# Tuning a nanobody against a Chloroflexota DUF2703 protein

The target was a DUF2703 domain-containing protein from a Chloroflexota bacterium: MRIQLLWYPDCPSHPQAREMLARTLKELGMDATVEEICVQDWDQAREHLFPGSPTFRIDGVDIDEDGAAAMGVALTCRTYDRPGSGFGPLPAKGQLAEAIRRAANL

The starting nanobody was: EVQLVESGGGLVQPGGSLRLSCAASGSISNIVQMAWYRQAPGKGRELVAGIFKSGSIFYADSVKGRFTISRDNAKNTLYLQMNSLRPEDTAVYYCAFFIYDPVTGEAPYYWGQGTLVTVSS

Structure prediction before any mutation:
């Protein structure tokens, strides 16, 4: 499976997103190709259909498709709706793990 | 702790204008971004406009040319001037401050309680 982590430098959550992804893959016992993509301007945001930083895509599919649609193409910080925890800059850990499991047919 | 209080919402006719304000209380440093979100009935919370510490600004396509985001850094106050309002702009509007926390190295979001904007004839 191929995972893309897209980020924008003015949003400071990227290191924590990277660590969350690495920890989740290790806990699931999964190997994945991880590509980190730095989105620096509106041209790049449009090119990647970037819905804010950080964005996780697994085989080209955003882990929170409804949230991505609500953001649109936006060179800004991402907001994840995390049930029971409110809106924040990172997805719930279970959300990322479930998306990885689904892509691996687990 | 940072507390955000929105004001300026209300009932307005289509084509009308409103100015939203968001005042932050408490001692605030290290703001990364200030933004306006809105949530219409039965819909998710969507991004409207944002302004970064650097001064870079973005707008959702649905509001470009009608809405203007601005700030007063001395007062830690965020504004949204809304012109040419349409019924589809009806929503609860929230401000959000993305503030860097040097202890965790993360910039959590602080949210206001929201202010209702109703655009109806």
């Amino acid at each position: 499976m191929r995972i893309q982590l897209l980020w924008y430098p003015d949003c400071p959550s990227h290191p924590q997103a990277r660590e969350m992804l690495a920890r989740t893959l290790k806990e699931l016992g999964m190997d994945a190709t991880v590509e980190e993509i730095c989105v620096q301007d509106w041209d790049q945001a449009r090119e990647h259909l970037f819905p804010g930083s950080p964005t996780f895509r697994i085989d080209g599919v955003d882990i929170d498709e409804d949230g991505a649609a609500a953001m649109g193409v936006a060179l800004t910080c991402r907001t994840y709706d995390r049930p029971g925890s409110g809106f924040g800059p990172l997805p719930a850990k279970g959300q990322l793990a479930e998306a990885i499991r689904r892509a691996a047919n687990l | 702790e940072v507390q955000l209080v929105e004001s300026g919402g209300g009932l307005v006719q289509p084509g009308g204008s409103l100015r939203l304000s968001c005042a932050a209380s408490g001692s605030i440093s290290n703001i990364v971004q200030m933004a306006w979100y809105r949530q219409a009935p039965g819909k998710g919370r969507e991004l409207v406009a944002g302004i970064f510490k650097s001064g870079s600004i973005f707008y959702a396509d649905s509001v470009k040319g009608r809405f203007t985001i601005s700030r007063d850094n001395a007062k830690n106050t965020l504004y949204l001037q809304m012109n040419s309002l349409r019924p589809e702009d009806t929503a609860v509007y929230y401000c959000a401050f993305f503030i860097y926390d040097p202890v965790t190295g993360e910039a959590p979001y602080y949210w206001g309680q929201g202010t209702l904007v109703t655009v109806s004839s």

The site consisted mostly of target loops: one stretch from Y8 to P12, another from A74 to T79, and P89. Helices contributed W42 and M71, and a strand supplied F87. At the outset, the nanobody's Q33 (CDR1), F52 (CDR2) and F98 (CDR3) gathered around target C77, while its framework reached target M71, T79 and F87. Residues are numbered sequentially along each chain, without an antibody numbering scheme.

Every structure and mutation effect described here was computed rather than measured.

## Step 1: F58L+F98R

Combining F58L in CDR2 with F98R in CDR3 weakened the modelled interaction relative to the starting design. Binder F58 had rested against target W42 and T76, and binder F98 against target P12, C77 and P89. The variant could not be placed reliably, so its contacts were unknown. A charge may have suited that largely nonpolar patch poorly, but either mutation could have been responsible.

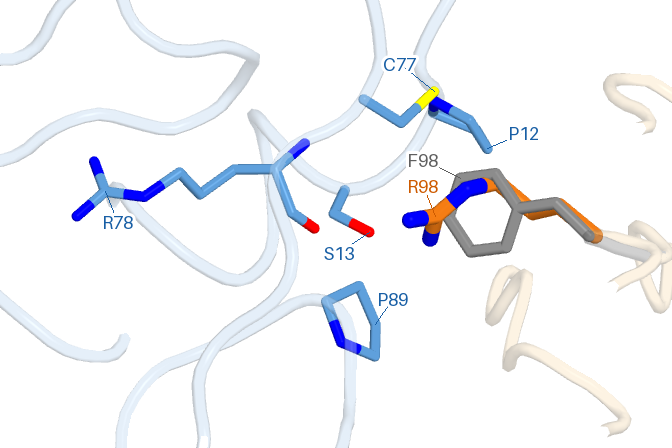
F98R near target P12, C77 and P89, overlaid on the earlier pose, with the old side chain gray, the new one orange and target residues blue. The close-ups each come from a single predicted structure, whose polar contacts are dashed; the description keeps to bonds found in a majority of the models.

## Step 2: S56V

S56V, in CDR2, came out ahead in the prediction and became the running best. Serine had made no consistent contact, whereas valine grazed target Y8 and D10. A little extra nonpolar surface beside the tyrosine ring may have helped, although such light contact offered only a partial explanation.

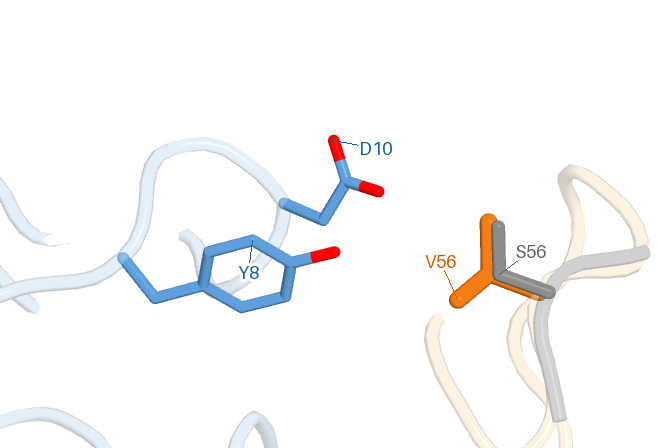
S56V beside target Y8 and D10.

## Step 3: F58S

With F58S, the modelled interaction got much stronger, and the mutation joined S56V in the running best. Phenylalanine had leaned on target W42, A74 and T76. Serine kept the W42 contact and hydrogen-bonded to the backbone of target L75, while binder Y37 gained contact with target M71. A small polar side chain plausibly fitted this loop's backbone better than a bulky ring did.

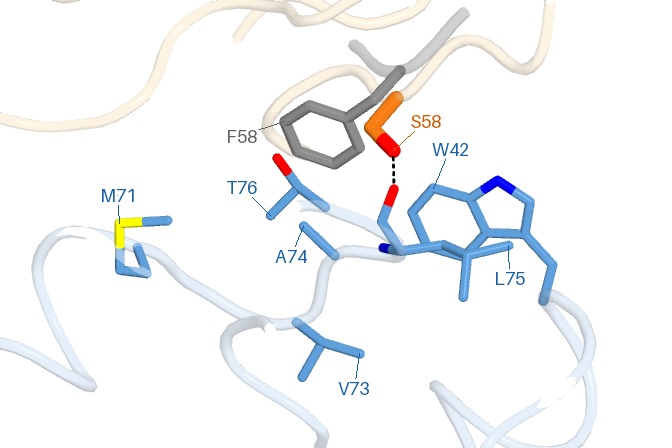
F58S among target W42, A74, L75 and T76.

## Step 4: F52N+F98Y

The calculation disfavored F52N+F98Y, and the pair was dropped. Binder F52 had spread across target Y8, D10, C11, T76 and C77; asparagine instead hydrogen-bonded to Y8 and D10. In CDR3, tyrosine kept the old contact with target C77, added P12 and P89, and hydrogen-bonded to target S13. The new polar bonds may not have repaid the lost packing at binder position 52, though the mutations' effects were not separated.

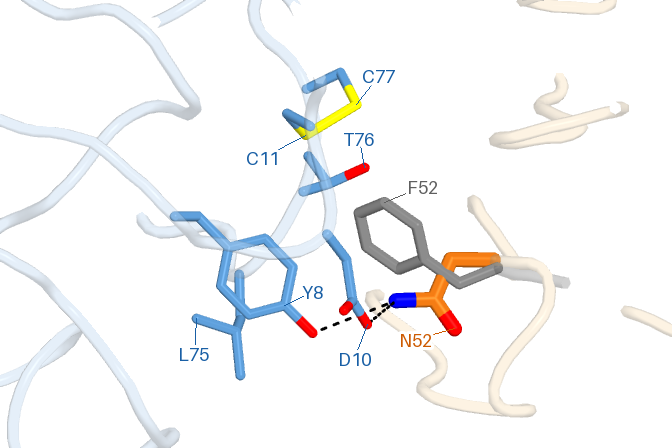
F52N with target Y8, D10, C11, T76 and C77.

## Step 5: S58Y+Y109F

S58Y in CDR2 plus Y109F in CDR3 fell far behind the running best in the prediction. Binder S58 had hydrogen-bonded to the backbone of target L75, and binder Y109 to that of target R78. No dependable pose emerged for the variant. Disturbing both backbone bonds was a plausible cause, but this step alone could not divide the blame.

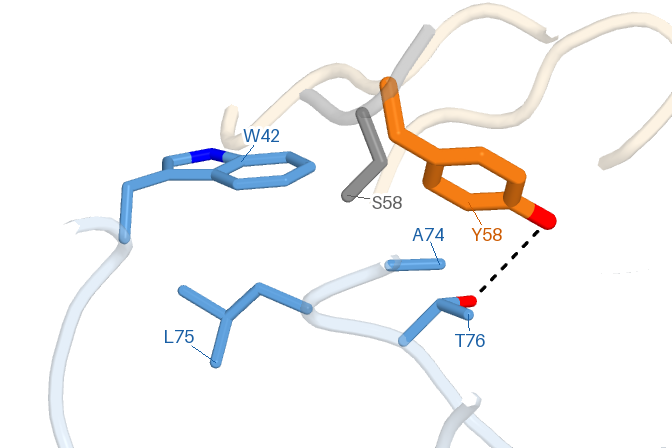
S58Y near target W42, A74, L75 and T76.

## Step 6: Y109F

On its own, Y109F underperformed in silico, though less severely than the pair. The ring still lay against target T79, G88 and P89, but without its hydroxyl it lost the bond to the R78 backbone. Framework contacts with target M71 and T76 also slipped. The hydroxyl seemed to matter beyond what the ring provided.

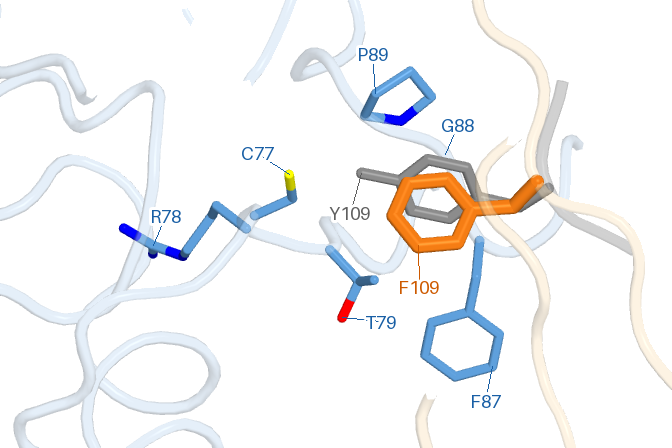
Y109F with target R78, T79, G88 and P89.

## Step 7: Y109A

Y109A had a large negative predicted effect. With both ring and hydroxyl gone, the nanobody adopted another pose, in which alanine only brushed target R82, S85 and F87. Set beside Y109F, this suggested that the ring itself helped seat CDR3 against target T79, G88 and P89.

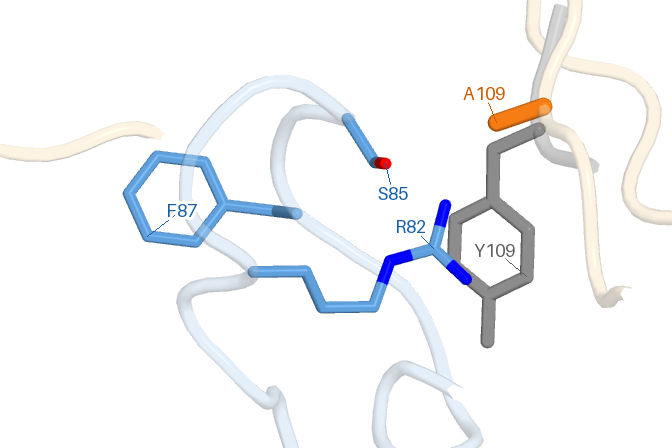
Y109A near target R82, S85 and F87, with the earlier binder overlaid on the variant's pose.

## Step 8: S58G

Trimming CDR2 with S58G made the modelled interaction weaker, so serine stayed. Glycine lost the hydrogen bond to the target's L75 backbone and kept only a faint contact with target W42. Serine's advantage over phenylalanine therefore probably involved its hydroxyl as well as its size, although glycine's flexibility could also have cost something.

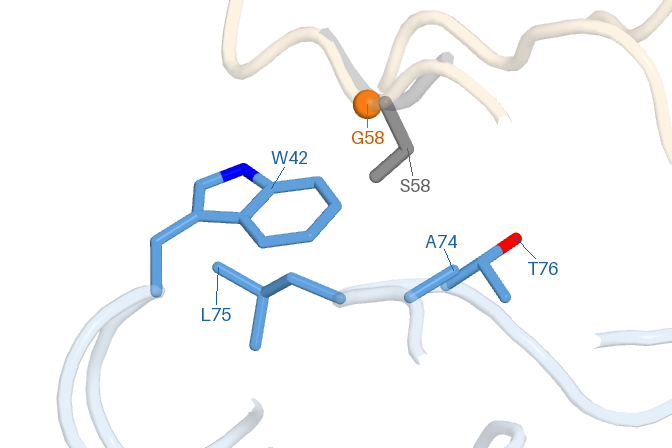
S58G beside target W42 and L75.

## Step 9: S54G

S54G, also in CDR2, was heavily disfavored by the calculation. Serine had hydrogen-bonded to target D10; glycine made no lasting contact, and the nanobody sat differently. A hydroxyl is a natural partner for aspartate, and losing it, loosening the loop, or both may have unsettled the pose.

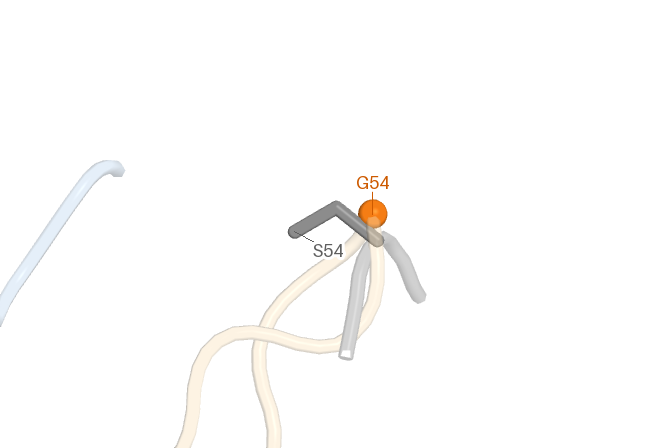
S54G, with the earlier binder overlaid on the variant's pose.

## Step 10: Q33M

The prediction put Q33M, in CDR1, far behind the running best. Glutamine had nestled against target C77 and hydrogen-bonded to both its backbone and target T76. Methionine, similar in size but lacking the amide, met target P89 in a changed pose. This pointed to a need for polarity at the center of the site.

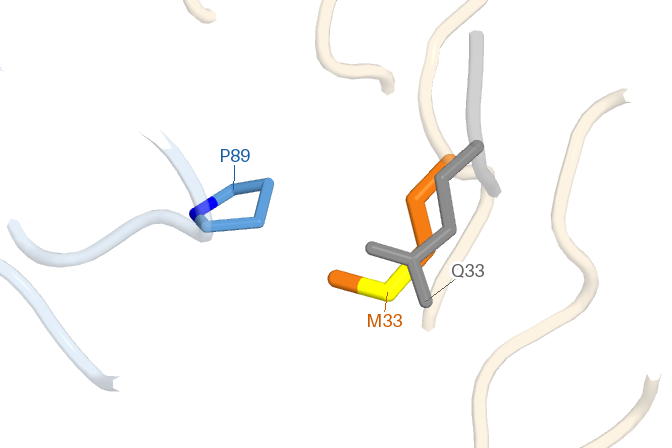
Q33M near target P89, with the earlier binder overlaid on the variant's pose.

## Step 11: Q33Y

Q33Y underperformed by a wide margin in silico. Tyrosine preserved the hydrogen bond to target T76 and contact with C77, but not the bond to the C77 backbone. The framework gained bonds to the target backbone at C77 and F87 while losing its hold on A70 and its bond to T79. Polarity alone was apparently insufficient, perhaps because the rigid ring fitted poorly.

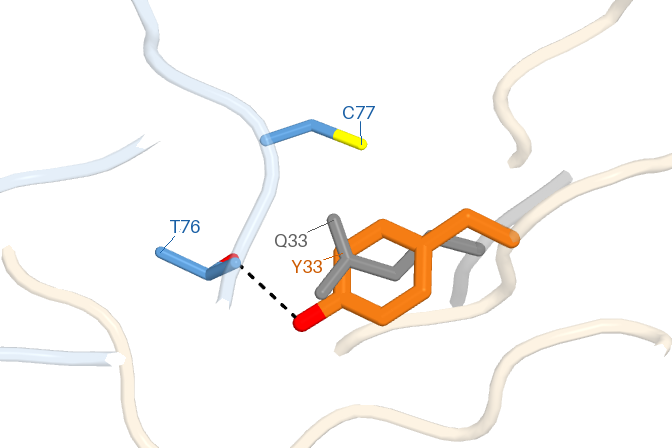
Q33Y beside target T76 and C77.

## Step 12: F52M+F98L

F52M+F98L came out far ahead in the prediction, and both mutations entered the running best. In CDR2, methionine covered the same target residues as phenylalanine: Y8, D10, C11, T76 and C77. In CDR3, leucine retained target C77 and added P12.

Binder V56, S58 and A107 also picked up target L75, A74 and P12, respectively, although the framework lost a hydrogen bond to target T79 and contact with T76. Slimmer hydrophobic side chains may have let the surfaces settle together, but neither mutation was tested alone.

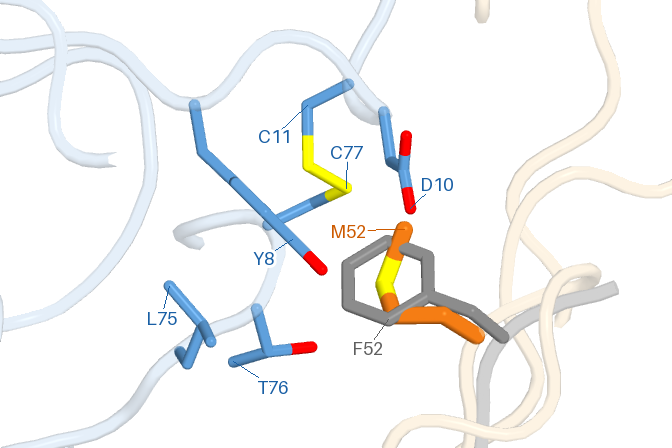
F52M among target Y8, D10, C11, T76 and C77.

## Step 13: Q33K

Q33K left the modelled interaction about the same and was not carried forward. Lysine gave up the hydrogen bond to target T76 but still touched C77 and bonded to its backbone, while binder Y37 and Y109 gained bonds to target T79. Unlike methionine or tyrosine, lysine shares glutamine's combination of a flexible chain and a hydrogen-bond donor, which may explain the tolerance.

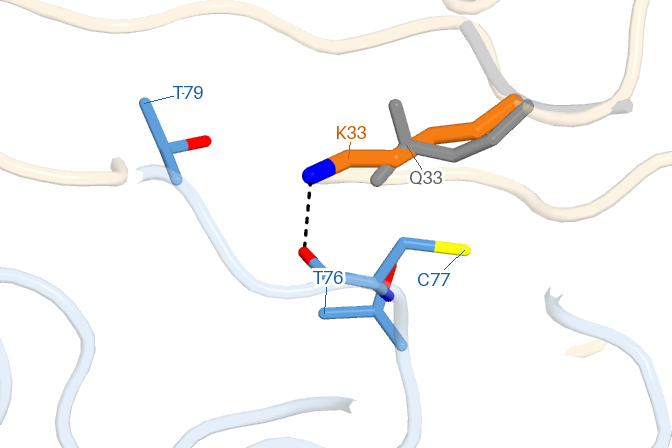
Q33K with target T76, C77 and T79.

## Step 14: M52P

The modelled interaction got much weaker with M52P. Methionine had bridged the target loops carrying C11 and C77, whereas proline reached only target Y8. Nearby, binder V56 and S58 lost their packing with target L75 and A74. Proline was probably too short to span the patch, and its constrained backbone may have distorted CDR2.

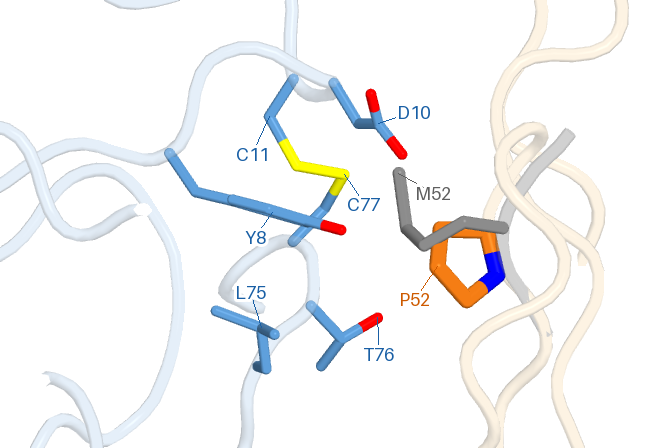
M52P near target Y8, D10, C11, T76 and C77.

## Step 15: S58Y+Y100V

The predicted effect of S58Y+Y100V was negative, leaving the running best unchanged. Binder Y58 kept contact with target W42 and A74 but hydrogen-bonded to the backbone of M71 instead of L75, and binder V56 lost touch with target L75. In CDR3, valine met target P12 as tyrosine had. The shifts hinted at excess bulk at binder position 58, without ruling out a cost from Y100V.

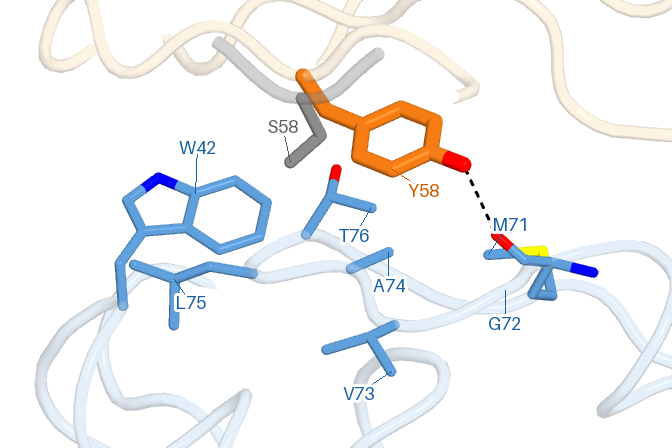
S58Y among target W42, M71, A74 and L75.

## Step 16: Y109D

Y109D came out behind in the prediction. Tyrosine had hydrogen-bonded to the target backbone at C77 and R78 and lain along R78, T79, G88 and P89. Aspartate merely skimmed target F87, G88 and P89. Its short, charged side chain apparently could not replace the ring's surface or the hydroxyl's reach.

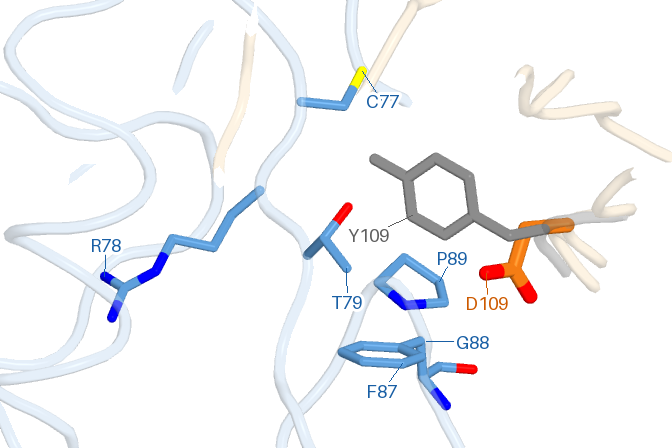
Y109D with target C77, R78, F87, G88 and P89.

## Step 17: I99R

The calculation was essentially indifferent to I99R in CDR3, so isoleucine remained. Neither side chain engaged the target consistently, which probably explained why so large a chemical change mattered so little.

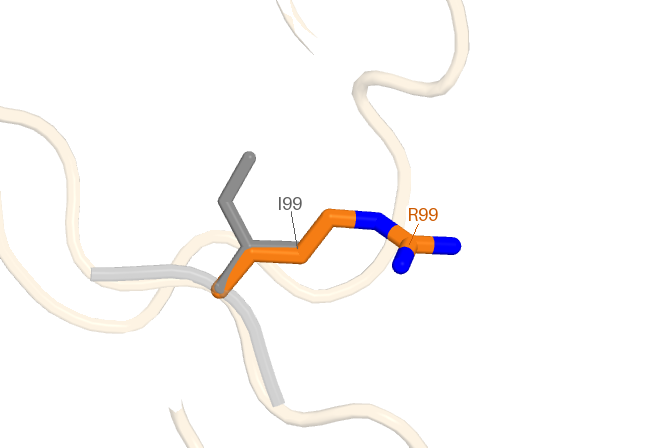
I99R in the nanobody.

## Step 18: L98Q

L98Q roughly tied the running best in silico and was not kept. Glutamine held on to target C77 but lost P12. Binder Q33 also lost its hydrogen bonds to target T76 and C77, and binder M52 its contact with target C11. The contacts did not explain the neutral outcome, a caution against treating any one modelled bond as essential.

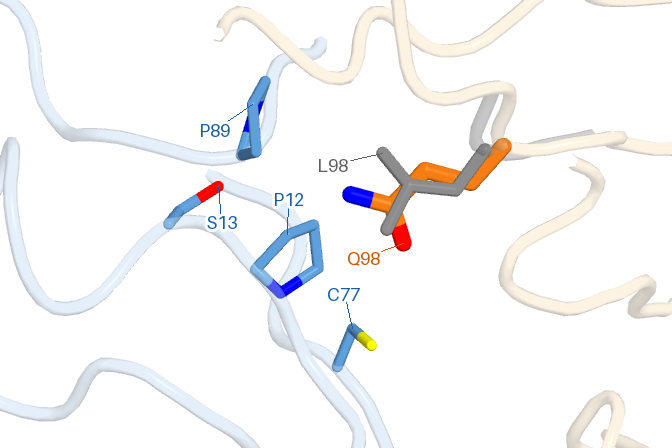
L98Q near target P12, S13, C77 and P89.

## The resulting design

The overall best carried F52M+S56V+F58S+F98L and came out far ahead of the start, with a confidently predicted interface.

Its sequence was: EVQLVESGGGLVQPGGSLRLSCAASGSISNIVQMAWYRQAPGKGRELVAGIMKSGVISYADSVKGRFTISRDNAKNTLYLQMNSLRPEDTAVYYCAFLIYDPVTGEAPYYWGQGTLVTVSS

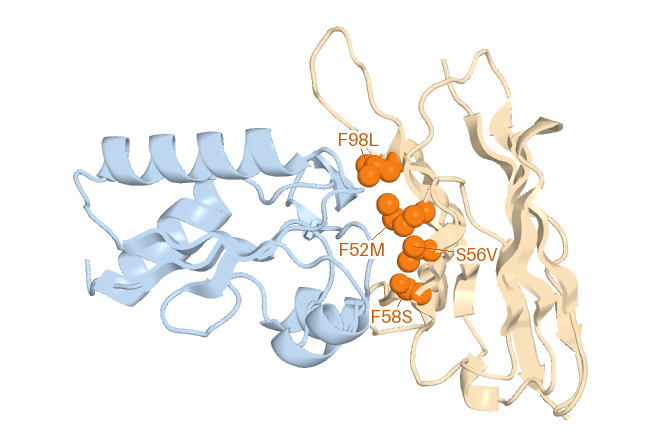
The final complex, with the target pale blue, the nanobody pale orange and the side chains of F52M, S56V, F58S and F98L as orange spheres.

## What this target wants from a binder

The predictions favored hydrophobic coverage around target C11, P12 and C77, together with hydrogen bonds to the target's loops. Methionine at binder position 52 with leucine at 98 was the best pairing tried. Position 52 appeared to need enough reach to bridge the loops, while 98 also tolerated glutamine. Valine was preferred to serine at binder position 56, ending up beside target L75.

On the polar side, the calculation favored a flexible donor, glutamine or lysine, at binder position 33; serine at 54 for target D10; serine at 58 for the target's L75 backbone; and tyrosine at 109, where both ring and hydroxyl seemed to count. Binder framework residues Y37, R45, E46, L47 and W111 covered target A70, M71, T79 and F87, though their preferences went untested.

The changes to avoid in the binder, according to the predictions, were methionine or tyrosine at 33, proline at 52, glycine at 54 or 58, a bulky ring at 58, and stripping the ring or hydroxyl from Y109.